Designing a helical minibinder against HxsD

The site on the His-Xaa-Ser system protein HxsD from Phascolarctobacterium succinatutens poses a problem of mixed chemistry. Its helical surface and a neighbouring loop place greasy side chains among acidic and basic ones, so a binder must cover hydrocarbon without stranding charges. All structures and binding effects described here were computed, and none was measured.

Target sequence: MENFEFERIASNVYKLWLCKKMYDKTAILNASYKNSDKAYFKLDVADDTHVAVIIKFKKEVSNIEVEHFIDDFCNEVIDQQIRLDLDVRTYDIKKIIYEKAFSALKVKK

Starting binder, 65 residues: MISEELLQKLVNLKDSAYEPAYKTAAKEYRKDNPDREKIEKLAYQLLDPALDVILKIIEEAEENQ

Computed backbone of the complex, before any changes:
Amino acid sequence: MENFEFERIASNVYKLWLCKKMYDKTAILNASYKNSDKAYFKLDVADDTHVAVIIKFKKEVSNIEVEHFIDDFCNEVIDQQIRLDLDVRTYDIKKIIYEKAFSALKVKK
Amino acid sequence: MISEELLQKLVNLKDSAYEPAYKTAAKEYRKDNPDREKIEKLAYQLLDPALDVILKIIEEAEENQ
């Protein structure tokens, strides 16, 4: 999904929907942490297929600033999800290297 | 047990495959209607050849012992 759905639910408070099949809670939390200087974040249950991210900005923001922030935040969620997926795979590769090293046990002299 | 120097070279080879896999996944995630499982498969296809090379290097090192 190239555009993420969001809506304003109060002054300086926005709700963003992220698909659970695409994005792990860990990726969303990591992206939230990296942006915590600008807003408070709260994850809420939207439904069986989506997580709601409640974003409360610490300062007054224009509509243009909100759109820019949400684009940047969603790109950060994507980057965090990719890192999680690749970290799982590279850990497996590193584990195989280690196991092969042990299976080839040779005394160094 | 293979040397620490060889182990480090194998880890570096693994890491050098990481960047193209990351860039490919990032590009696919930003396309229309991305599919996480498909993107993971593409990224792993870039990583897995490095594993095959690593295994071959280990086998050759064992044959030369």

The binder laid two helices along the site. Each variant was made from the working design, the best so far, and compared with it. All edits were to the binder.

Ala25→Tyr/Tyr44→Gln was predicted to bind far more weakly than the starting design. In the first helix, Ala25 had touched the target's Ile82, and tyrosine also reached Asp85 and Leu86. In the second, Tyr44 had hydrogen-bonded to the target's Asp85 backbone and leaned on Arg89, which glutamine only grazed. The binder's Tyr18 and Arg30 also lost polar links. The larger ring may have displaced the binder, but the two edits could not be separated.

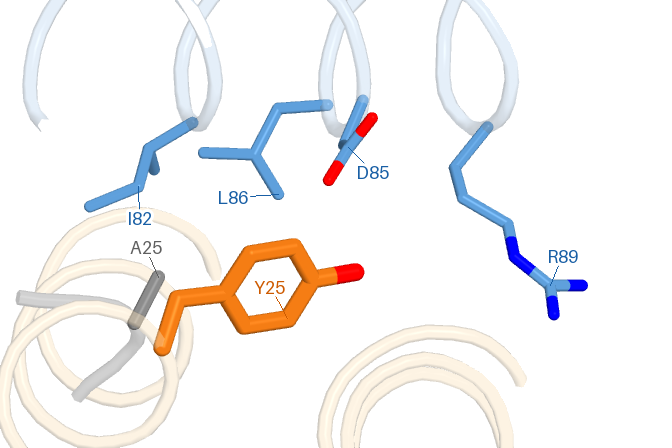
Ala25→Tyr beside target Ile82, Asp85, Leu86 and Arg89, with the old side chain gray, the new one orange and target residues blue. Here and below, any dashes link polar atoms that lie close in one sampled model; the text goes by what most predictions agree on, which may be fewer bonds.

Tyr22→Lys/Arg36→Trp left a much weaker binder in the prediction. Tyr22, in the first helix, had hydrogen-bonded to the target's Asp79 and lain against Ile82, Arg83 and Leu86. Arg36, in the second, had formed salt bridges with the target's Asp24 and Asp85. The variant could not be placed reliably, perhaps because both anchors went at once.

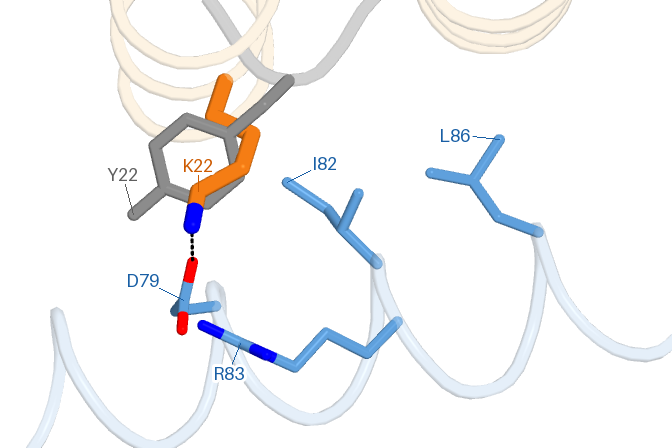
Tyr22→Lys with target Asp79, Ile82, Arg83 and Leu86.

After Tyr22→Phe, the binder showed a large loss in predicted affinity. Its position on the target became uncertain. Phenylalanine keeps the ring and lacks only the hydroxyl, which suggests that the hydrogen bond to the target's Asp79 mattered greatly.

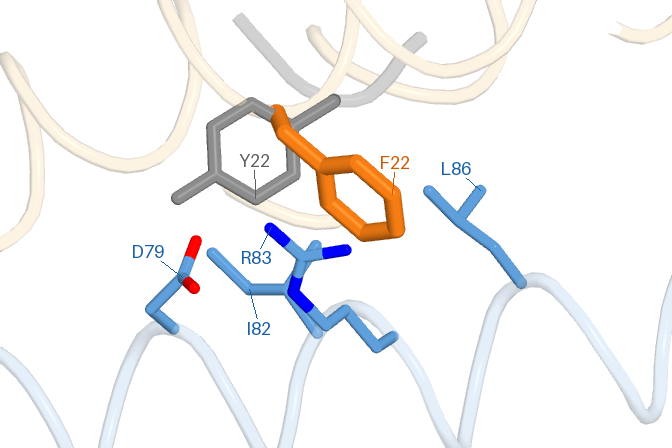
Tyr22→Phe with target Asp79, Ile82, Arg83 and Leu86.

Relative to the working design, Ala43→Leu was expected to bind about the same. In the second helix, alanine had just brushed the target's Leu86, whereas leucine rested against Leu86 and Asp85. Gains may have been offset by losses, including the hydrogen bond from the binder's Arg30 to the target's Asn75. The edit was not kept.

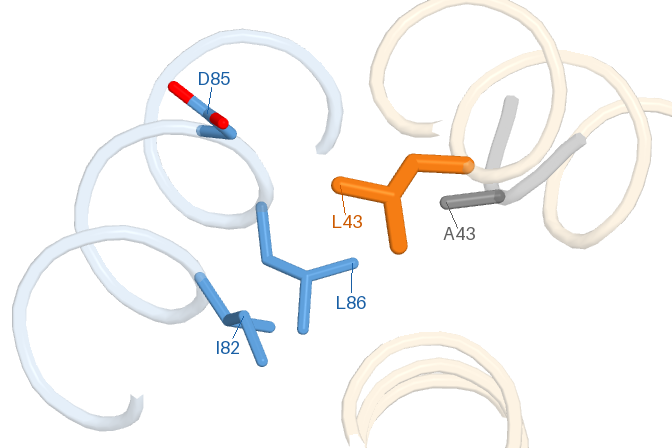
Ala43→Leu with target Ile82, Asp85 and Leu86.

Checked in silico, Lys31→His/Arg36→His looked like a major downgrade. Lys31, in the connecting loop, had made no lasting target contact, and the variant found no dependable placement. Histidine is shorter than arginine and mostly neutral, so losing Arg36's salt bridges was the likelier cause.

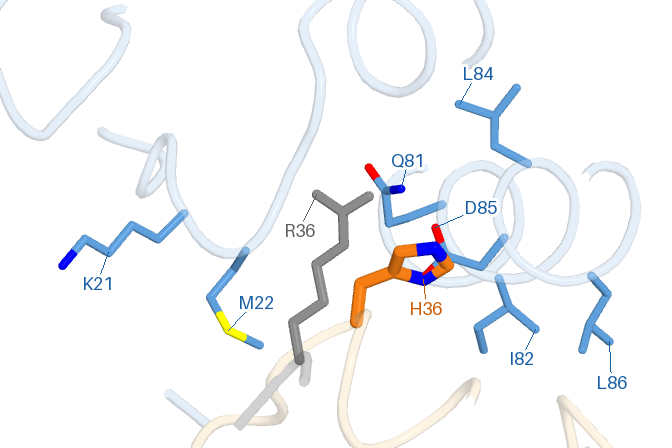
Arg36→His, laid onto the earlier design's pose, near target Lys21, Met22, Gln81 and Asp85.

Leu51→Phe was predicted to bind more strongly than the working design. In the second helix, leucine had touched the target's Ile93 and Ile96; the ring instead lay across Arg89, Thr90 and Ile93. The binder's Leu55 took up Ile96 and its Leu7 reached Ile97, although its Arg30 lost a salt bridge to Asp79. A broader nonpolar face plausibly covered this stretch better. This variant became the working design.

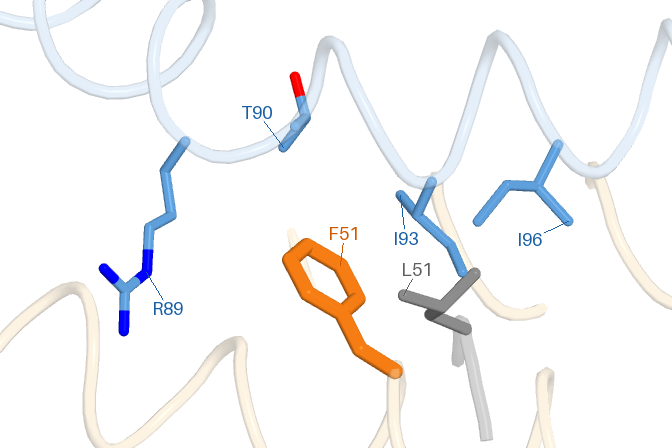
Leu51→Phe with target Arg89, Thr90, Ile93 and Ile96.

Lys14→Asp/Arg36→His left a far weaker binder by computation. Lys14, in the first helix, had rested against the target's Ile93 and Lys94, which a short aspartate would struggle to cover. Arg36 was also gone, and with no trustworthy model of the complex, the blame could not be divided.

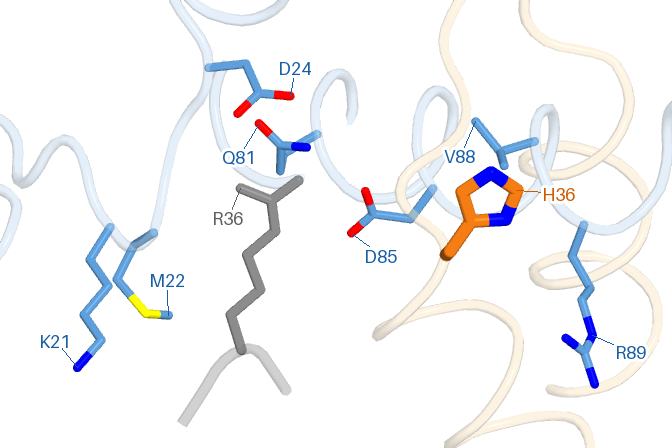
Arg36→His, laid onto the earlier design's pose, near target Met22, Asp24 and Asp85.

After Arg36→Pro, modelled affinity fell sharply. Proline touched the target's Lys21 and Met22 but could not pair with Asp24 or Asp85. The missing charge probably explained much of this, although proline can also disturb a helix.

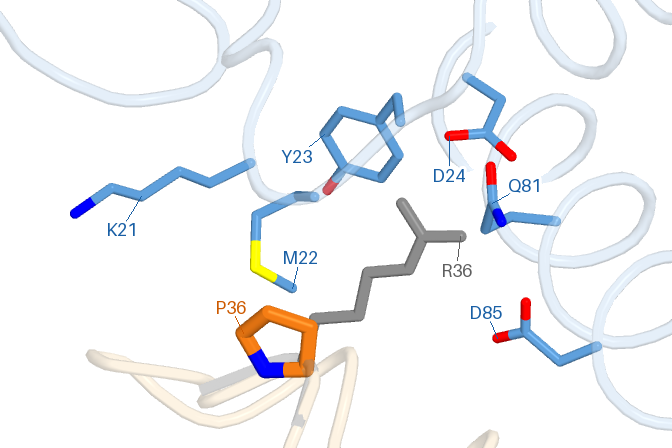
Arg36→Pro with target Lys21, Met22, Asp24 and Asp85.

Relative to the working design, Tyr44→Glu/Ile54→Val was expected to bind much worse. Glutamate stayed against the target's Arg89 without forming a salt bridge, and the hydrogen bond to the Asp85 backbone disappeared. Valine, further along the second helix, kept isoleucine's contacts with the target's Ile93 and Ile97. Acid near Asp85 or thinner packing may have hurt, but the contacts hardly explained so large a drop.

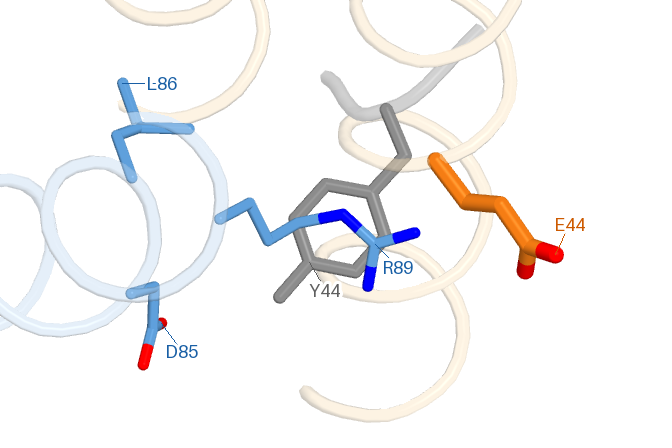
Tyr44→Glu with target Asp85, Leu86 and Arg89.

Checked in silico with Phe51 now present, Tyr22→Phe looked like a severe downgrade. Tyrosine had still been bonded to the target's Asp79, and without its hydroxyl the binding geometry was again unresolved. The improvement elsewhere apparently could not compensate.

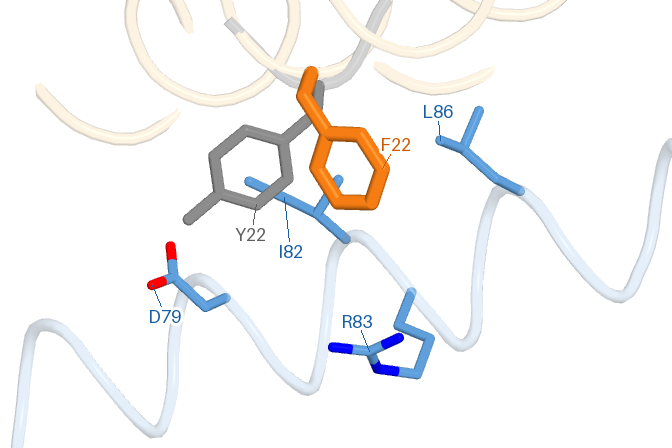
Tyr22→Phe with target Asp79, Ile82, Arg83 and Leu86.

Tyr22→Leu/Gln65→Lys was predicted to be far weaker than the working design. Gln65, at the binder's tail, had no persistent target contact. Leucine could offer hydrocarbon to the target's Ile82 but no hydrogen bond to Asp79. The model's placement was unreliable, as with the other Tyr22 replacements.

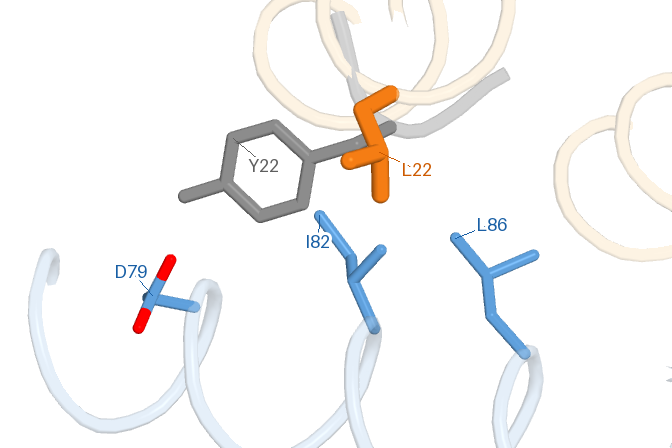
Tyr22→Leu, laid onto the earlier design's pose, with target Asp79, Ile82 and Leu86.

Arg30→Leu/Phe51→Leu left a binder with much lower predicted affinity. Arg30, late in the first helix, had hydrogen-bonded to the target's Asn75 and touched Ile78, while Phe51 had covered Arg89, Thr90 and Ile93. No clear binding arrangement emerged. Leu51 had been compatible with one at the start, so removing Arg30 probably contributed.

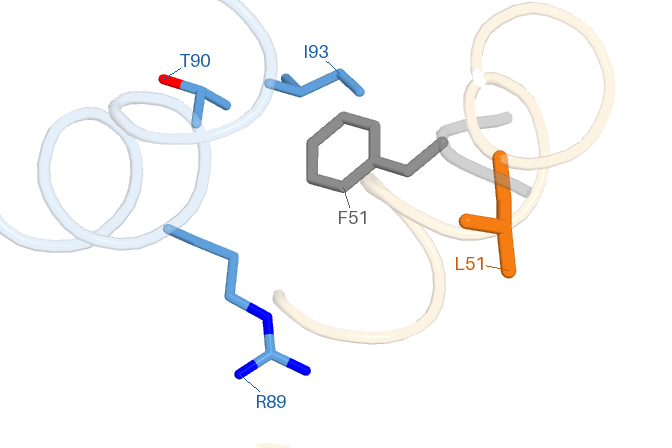
Phe51→Leu, laid onto the earlier design's pose, with target Arg89, Thr90 and Ile93.

After Arg36→Ala, the binder suffered a large computed loss in affinity. Alanine still touched the target's Met22, but the salt bridges to Asp24 and Asp85 vanished, and a new hydrogen bond from the binder's Tyr29 to Asp85 did not make up for them. Because alanine suits helices, this pointed to arginine's charge and reach as the missing ingredients.

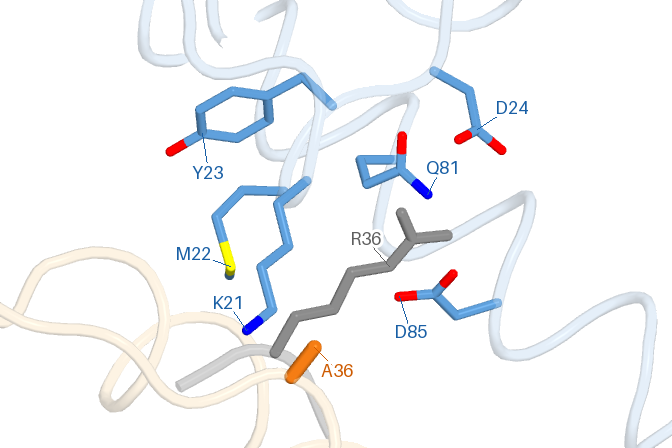
Arg36→Ala with target Met22, Asp24, Gln81 and Asp85.

Relative to the working design, Tyr29→Met/Arg30→Leu was expected to bind far worse. Tyr29, in the first helix, had nestled among the target's Met22, Tyr23, Ile78 and Ile82. Where the variant sat was unclear. Losing that ring, Arg30's bond to the target's Asn75, or both could have been responsible.

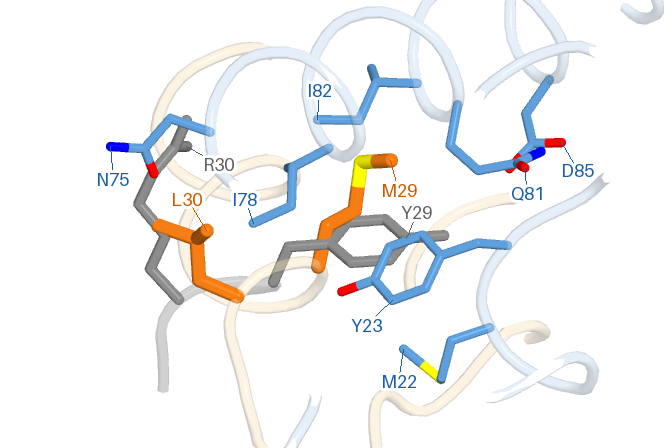
Tyr29→Met/Arg30→Leu, laid onto the earlier design's pose, near target Met22, Tyr23, Asn75, Ile78 and Ile82.

Checked in silico, Tyr29→Arg/Glu40→Lys looked like a downgrade. Arginine kept the target's Ile78 and Ile82 but let go of Met22 and Tyr23, and the binder's Arg30 lost its contacts. In the second helix, Lys40 removed a like-charge encounter with the target's Asp85 but formed no salt bridge. Poorer coverage of the target's loop may have outweighed any electrostatic relief.

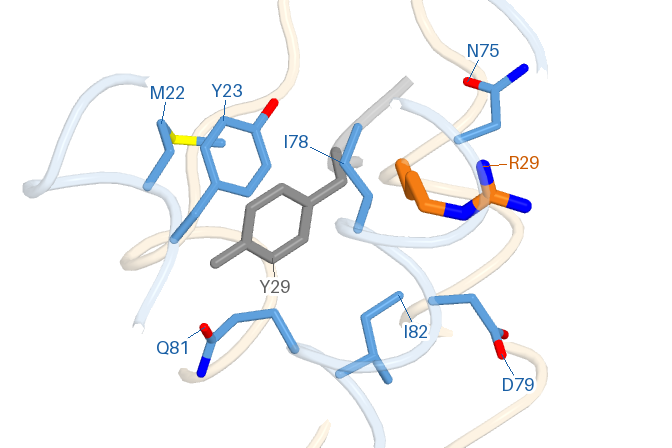
Tyr29→Arg with target Met22, Tyr23, Ile78 and Ile82.

Asp15→Asn/Ala26→Lys was predicted to be stronger than the working design. Both positions lie in the first helix, and position 15 had no stable target contact before or after. Ala26 had only skimmed the target's Ile82, whereas lysine lay along it and formed a salt bridge with Asp79. A hydrocarbon stem with a charged tip suits such neighbours, making lysine the likelier contributor, though it was not tested alone. Both edits entered the working design.

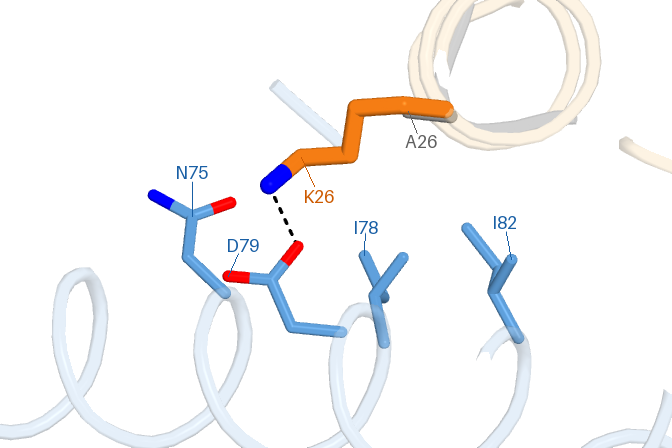
Ala26→Lys with target Asn75, Ile78, Asp79 and Ile82.

Leu7→Ile/Tyr44→Ser left a stronger binder in the prediction. In the first helix, position 7 kept the target's Ala101 and traded Ile97 for Lys100. Serine gave up tyrosine's bond to the target's Asp85 backbone but hydrogen-bonded to Arg89, so the older bond was evidently dispensable here. The binder's Tyr29 and Arg36 also gained bonds to the target's backbone at Met22 and Lys21, respectively. Neither edit could be credited alone, and both were kept.

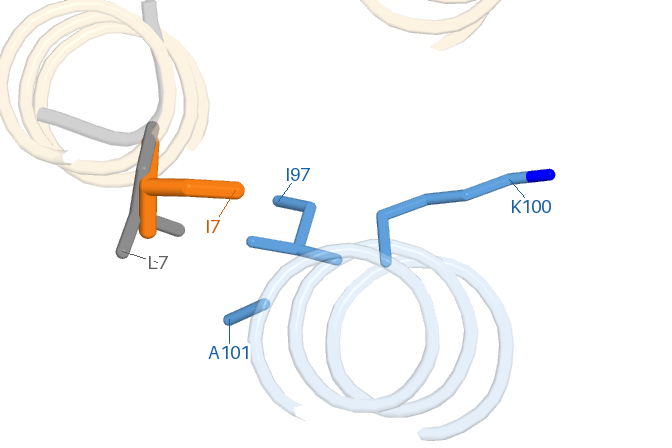
Leu7→Ile with target Ile97, Lys100 and Ala101.

The best design overall carried Leu7→Ile/Asp15→Asn/Ala26→Lys/Tyr44→Ser/Leu51→Phe. It was predicted to bind far better than the starting design, with a confidently modelled interface.

Final binder: MISEELIQKLVNLKNSAYEPAYKTAKKEYRKDNPDREKIEKLASQLLDPAFDVILKIIEEAEENQ

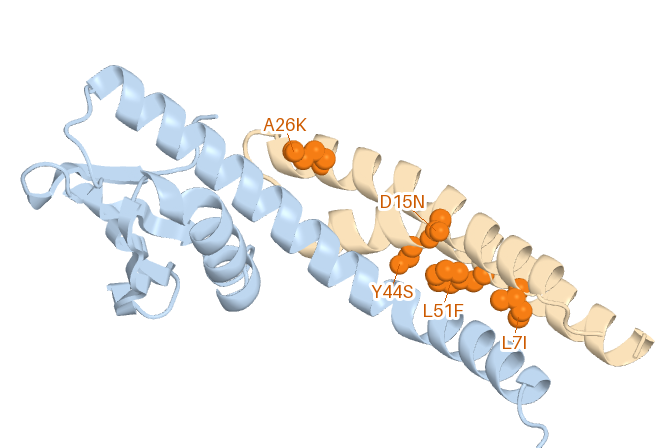
The whole final complex, with the target pale blue, the binder pale orange and side chains that differ from the start as orange spheres.

The predictions favor a binder that pairs the target's acids while covering the hydrocarbon around them. The clearest preferences are tyrosine at binder position 22, with its hydroxyl on the target's Asp79, and arginine at 36, bridging the target's Asp24 and Asp85. Phenylalanine at 51 is favored over leucine against the target's Arg89, Thr90 and Ile93, with aliphatic neighbours covering Ile96 and Ile97.

Paired edits give more tentative support to tyrosine at binder position 29 against the target's Met22 and Tyr23, lysine at 26 beside its Asp79, and serine at 44 facing its Arg89. The predictions argue most firmly against removing the hydroxyl of the binder's Tyr22 or the charge of its Arg36. They also suggest caution with leucine at 30, a bulky ring at 25 and acids at 14 or 44, although none of these was tried alone.